A mostly helical surface on the KH-like domain of the GTPase Der from Hahella chejuensis, mixing acidic, polar and hydrophobic side chains, is the patch this nanobody covers. The structures described here are computed, and each effect on binding is a computational prediction, not an experimental measurement.

The target's sequence is: AKWSTNQLTTLLEDAVSQHQPPMVNGRRIKLRYAHQGGSNPPLIIVHGNQTDALPNSYKRYLENTFRKVLKVVGTPIRFEFRSGE

The nanobody starts as: QVQLQESGGGLVQPGGSLRLSCAASGFTIGLSTTSWVRQAPGEGREWVSGIRVTGNSIDYADSVKGRFTIARDNVKNTLYLLMDSLKSDDTAVYYCAKARYIGGRWILEGPDSWGQGTQVTVSS

Here is the predicted structure of the unmutated complex.
Amino acid sequence: AKWSTNQLTTLLEDAVSQHQPPMVNGRRIKLRYAHQGGSNPPLIIVHGNQTDALPNSYKRYLENTFRKVLKVVGTPIRFEFRSGE
Amino acid sequence: QVQLQESGGGLVQPGGSLRLSCAASGFTIGLSTTSWVRQAPGEGREWVSGIRVTGNSIDYADSVKGRFTIARDNVKNTLYLLMDSLKSDDTAVYYCAKARYIGGRWILEGPDSWGQGTQVTVSS
């Protein structure tokens, strides 16, 4: 399966609006966009700041939200969270 | 390329009903956040209703709540607006559009992703 950056980023924005990432060191973690970095299995890459500080529970929330919407049958979806300033 | 084609408008009397359709091509309705927007003559665009990509989150403008129903059909790749109890104030050109939901606000994508619209006229 293939998904566009627009589709994945729209889904990310919806997920963040429903449940915001936490603050770390006085700054809210911001997740900016998502794109597909590979297929077989699909790899979804989420870009933001301070992503190494995201709690595992928040990462699971995002992954579960993506899996529910994207509905890839028989193949796990892999996720990476990347930081850049 | 993204294309949206609205249809189903027409002339109806107050209290009447219409069903608008928006056929999408170049993107998947079920993987998108989408909205209906209307523009009355001499007025700005008014957001009417939206359905978020997660599917269970539907919002309506207060002016149409209880009278309009948004729905999507992922097999037909089509967005619908079922309009009941129509009033003269509902007279407008209706557009469907790709949207984003950010920070509790509906944000419409630019006009390049809009269709030509469908005219709804409610008059006695």

Residues are numbered sequentially along each chain, not by an antibody scheme. All three binding loops, CDR1 to CDR3, reach the target. Each trial makes one swap in the best design so far, initially the starting nanobody, and is judged against it.

The first trial, Arg52Asn in CDR2, ranks about level with the start and is not kept. Arginine lies against the target's Asp14 and forms a salt bridge with it. Asparagine stays in contact through a hydrogen bond, while the binder's Thr54 and Asn56 gain hydrogen bonds to target Gln18, which may offset the lost charge pair.

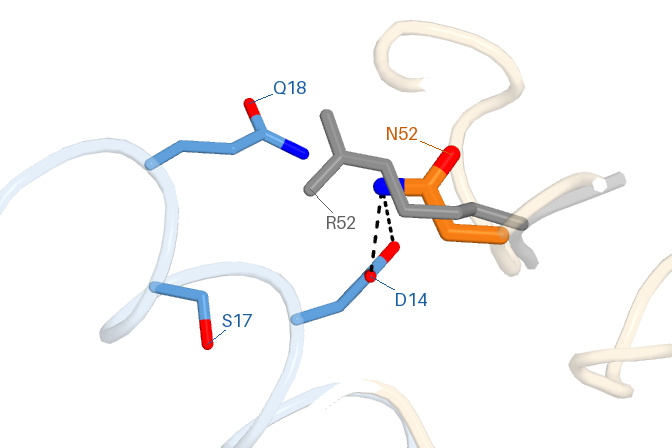
Arg52Asn near target Asp14, Ser17 and Gln18, with the old side chain gray, the new one orange and target residues blue. Here and below, any dashes link polar atoms that lie close in one sampled model; a bond that most other predictions lack is treated as absent in the text.

Ile102Tyr, in CDR3, leaves computed binding essentially unchanged and is set aside. Isoleucine rests on target Glu13, whereas tyrosine finds no lasting partner. The loop also loses its backbone hydrogen bonds to target Ser17, but new bonds from CDR2 to Ser17 and Gln18 perhaps compensate.

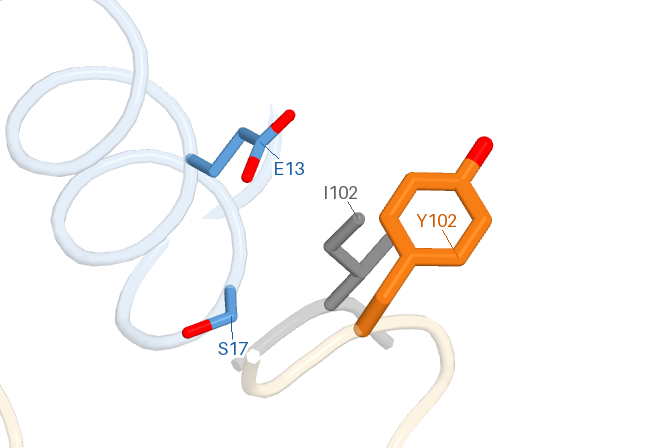
Ile102Tyr beside target Glu13 and Ser17.

Gly103Gln ranks slightly lower, so glycine stays. The backbone of this CDR3 glycine hydrogen-bonds to target Ser17. Glycine allows backbone angles that other residues resist, which could matter here, but the variant cannot be placed reliably enough to tell.

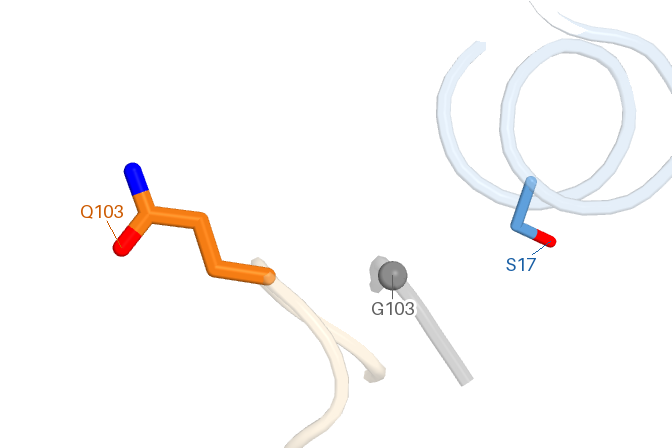
Gly103Gln with target Ser17.

Back in CDR2, Thr54Tyr is predicted to destabilize the complex and is rejected. Threonine hydrogen-bonds to target Asp14 through both backbone and side chain. Tyrosine carries its hydroxyl much farther out and probably cannot reproduce that arrangement, although its modelled position is uncertain.

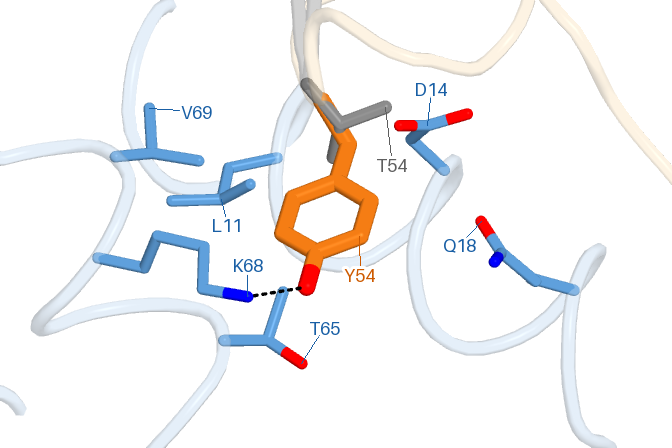
Thr54Tyr among target Leu11, Asp14, Gln18, Thr65, Lys68 and Val69.

Lys98Ser, in CDR3, is predicted to be harmless but offers no gain, and lysine remains. The short serine gives up lysine's hydrogen bond to target Asn6, suggesting that this bond is dispensable. Elsewhere, binder Leu31 gains contact with target Leu70, while binder Val53 loses target Thr10.

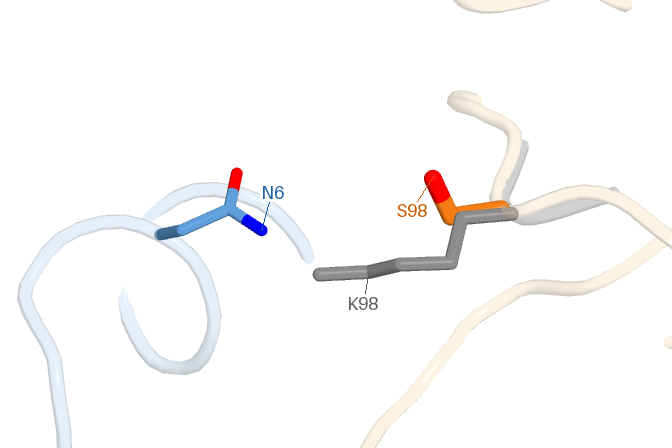
Lys98Ser and target Asn6.

With Arg52Lys, the ranking hardly moves, and the start is still the best design so far. Lysine keeps the positive charge and still touches target Asp14, yet trades the salt bridge for a hydrogen bond to Ser17. Binder Thr54 gains contacts with Asp14 and Gln18, while CDR3 loses some with Ser17 and Glu13, apparently an even exchange.

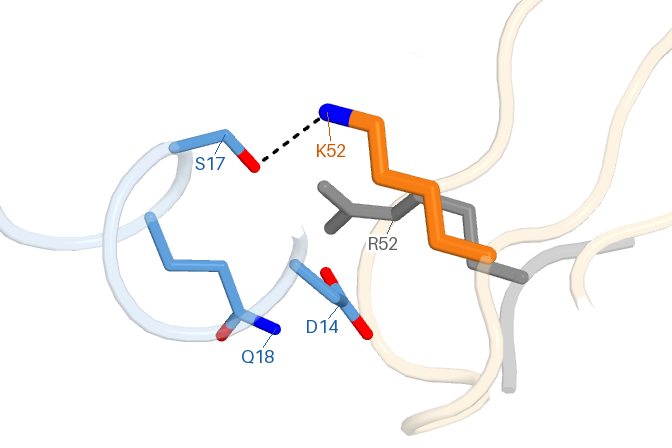
Arg52Lys near target Asp14, Ser17 and Gln18.

Asn56Leu, in CDR2, is predicted to boost binding greatly and is carried forward. Asparagine only grazes target Lys68. Leucine settles against target Gln18, and binder Thr54 adds close contact with Asp14. A plausible reading is that a polar group with no good partner has given way to useful packing, since even glutamine offers a stretch of carbon to lean on.

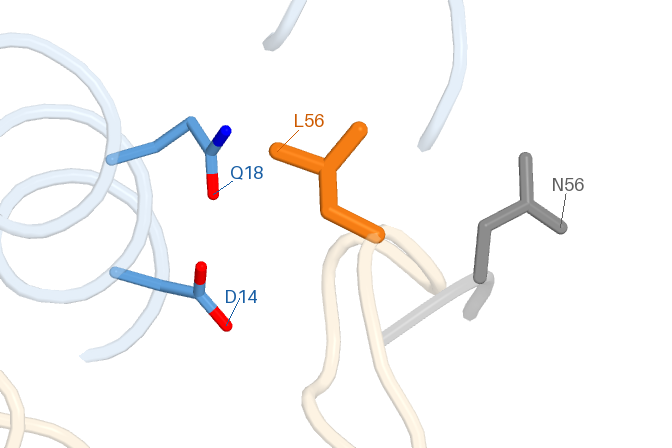
Asn56Leu with target Asp14 and Gln18, the old binder overlaid on the new pose.

Leu56Ala ranks higher than the leucine design and replaces it. Alanine only brushes target Gln18, so the contacts do not explain the gain. Leucine's bulk is evidently unnecessary, and the earlier improvement may owe more to removing asparagine than to added packing.

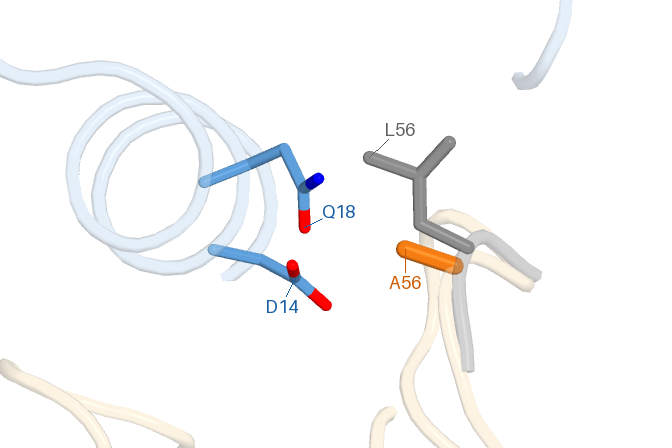
Leu56Ala beside target Asp14 and Gln18.

Next comes Arg52Ser, and computed binding goes up, so the best design so far now carries Ser52 and Ala56. Before the swap, arginine makes a salt bridge with target Asp14 and hydrogen-bonds to its backbone and to Gln18. Serine simply hydrogen-bonds to Asp14, and binder Ser57 takes up Gln18. The smaller residue may let the loop sit more comfortably. Asparagine and lysine were tried before position 56 changed, so they are not directly comparable.

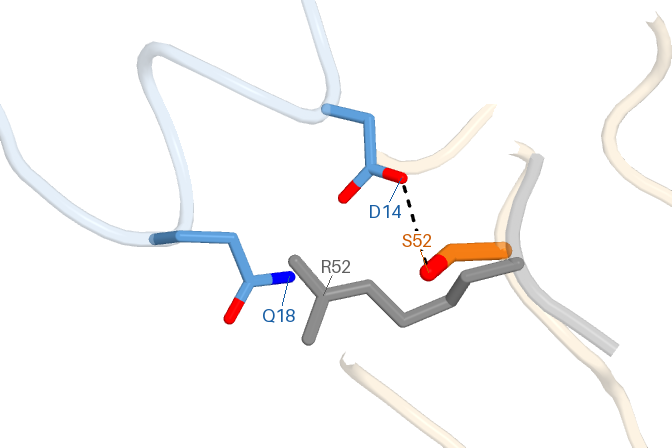
Arg52Ser with target Asp14 and Gln18.

Val53Arg, also in CDR2, is predicted to diminish binding sharply and is discarded. Valine nestles against target Thr10, Leu11 and Asp14, with its backbone hydrogen-bonded to Asp14. The arginine variant has no dependable pose, but a long, charged side chain probably fits this partly hydrophobic spot poorly, despite the acidic residues nearby.

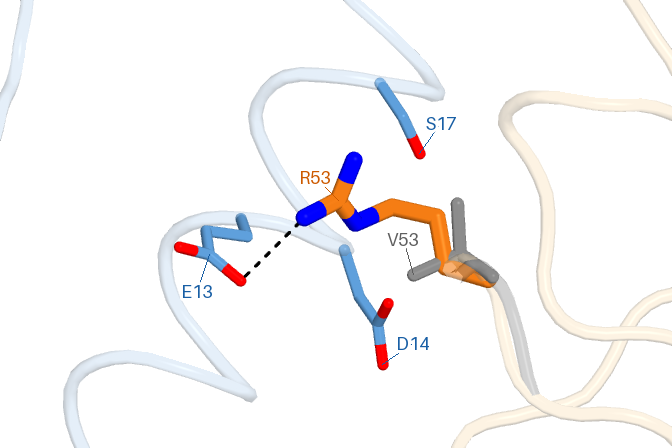
Val53Arg near target Glu13, Asp14 and Ser17, the old binder superimposed on the new pose.

Ala56Thr ranks lower, and alanine is retained. In the Ser52 design, alanine sits against target Gln18. Threonine hydrogen-bonds to that residue, as does binder Thr54, but Ser57 loses its own bond there, and binder Leu31 parts from target Val69 and Leu70. The new polar contacts seem not to repay those losses.

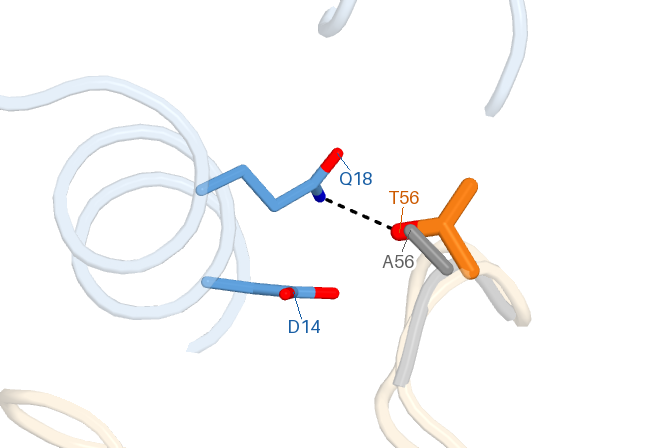
Ala56Thr next to target Asp14 and Gln18.

Computed binding goes down with Ala99Asp, a CDR3 swap that is dropped. Alanine lightly touches target Thr10, and aspartate makes no consistent contact. Binder Leu31 again loses Val69 and Leu70, and Lys98 loses its hydrogen bond to target Asn6. The added charge may shift how the nanobody sits, with effects beyond the swapped residue.

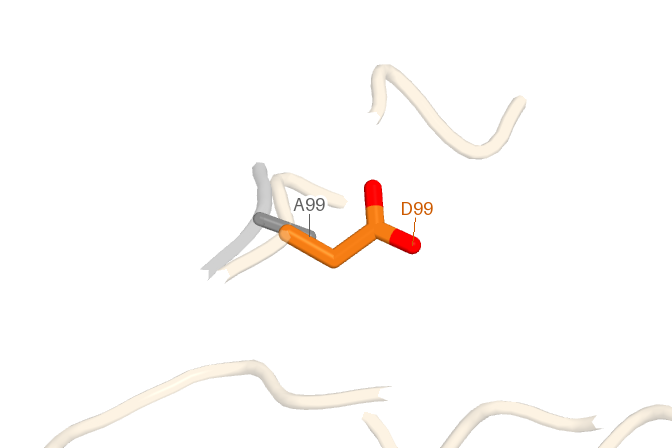
Ala99Asp, with no target residue close enough to draw.

Leu31Asn, in CDR1, is predicted to be very harmful, so leucine stays. It lies across target Gln7, Val69 and Leu70, whereas asparagine merely skims Gln7 and Val69. Binder Lys98 also loses its bond to Asn6. Leucine and asparagine are similarly branched, which points to lost hydrophobic contact as the likely cost.

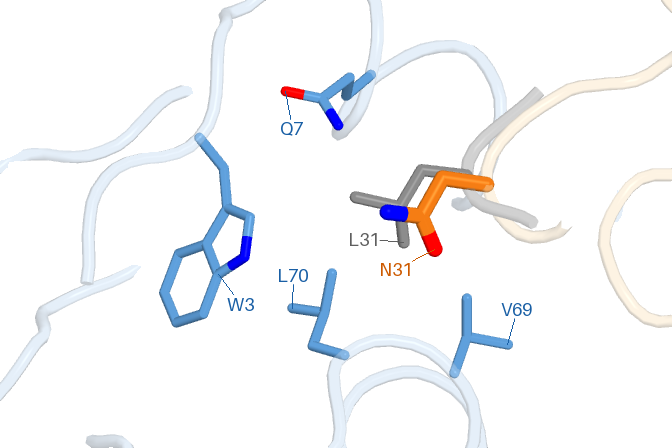
Leu31Asn among target Trp3, Gln7, Val69 and Leu70.

Ala56Glu makes no appreciable difference to the ranking and is not adopted. Glutamate preserves the contact with target Gln18 and adds a salt bridge to target Lys68. Such pairs often yield little near a protein's surface, where water already satisfies both charges, and that may be the case here.

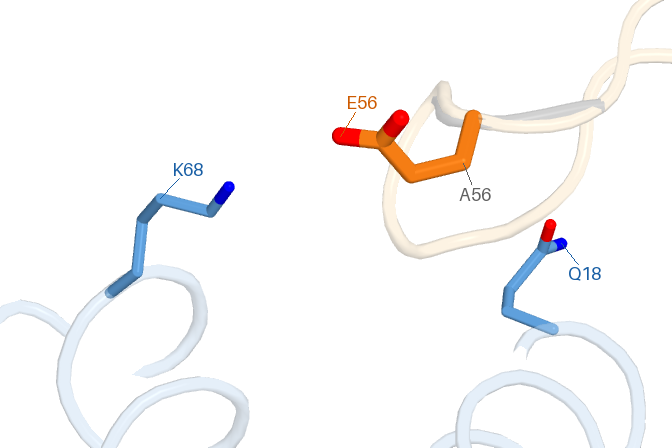
Ala56Glu with target Gln18 and Lys68.

The best design overall carries Arg52Ser and Asn56Ala, the latter reached by way of leucine. It ranks far higher than the start, and its interface is predicted with confidence.

Its sequence is: QVQLQESGGGLVQPGGSLRLSCAASGFTIGLSTTSWVRQAPGEGREWVSGISVTGASIDYADSVKGRFTIARDNVKNTLYLLMDSLKSDDTAVYYCAKARYIGGRWILEGPDSWGQGTQVTVSS

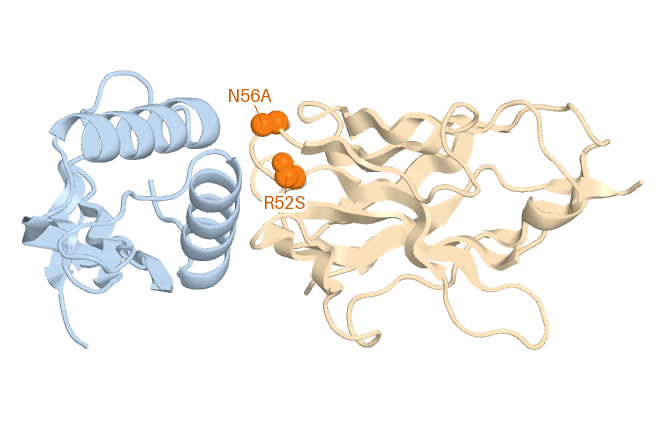
The whole final complex, with the target pale blue, the binder pale orange and side chains that differ from the start as orange spheres.

Against this target, the predictions favor hydrophobic side chains at binder positions 31 and 53: leucine against target Gln7, Val69 and Leu70, and valine against Thr10 and Leu11. They favor small hydroxyl-bearing residues, Ser52 and Thr54, around target Asp14. At position 56, beside target Gln18, alanine suffices and glutamate does about as well, while leucine, threonine and asparagine fare worse.

In CDR3, Arg100 pairs with target Glu13, though no trial tests it, and the backbones of Tyr101 and Gly103 meet target Ser17. Positions 98 and 102 tolerate the swaps tried. The predictions argue against a polar residue at 31, a long charged one at 53, a bulky ring at 54, an acid at 99 and, mildly, glutamine at 103. An extra hydrogen bond or salt bridge does not guarantee a computed gain, particularly when Leu31 loses its hydrophobic partners in return.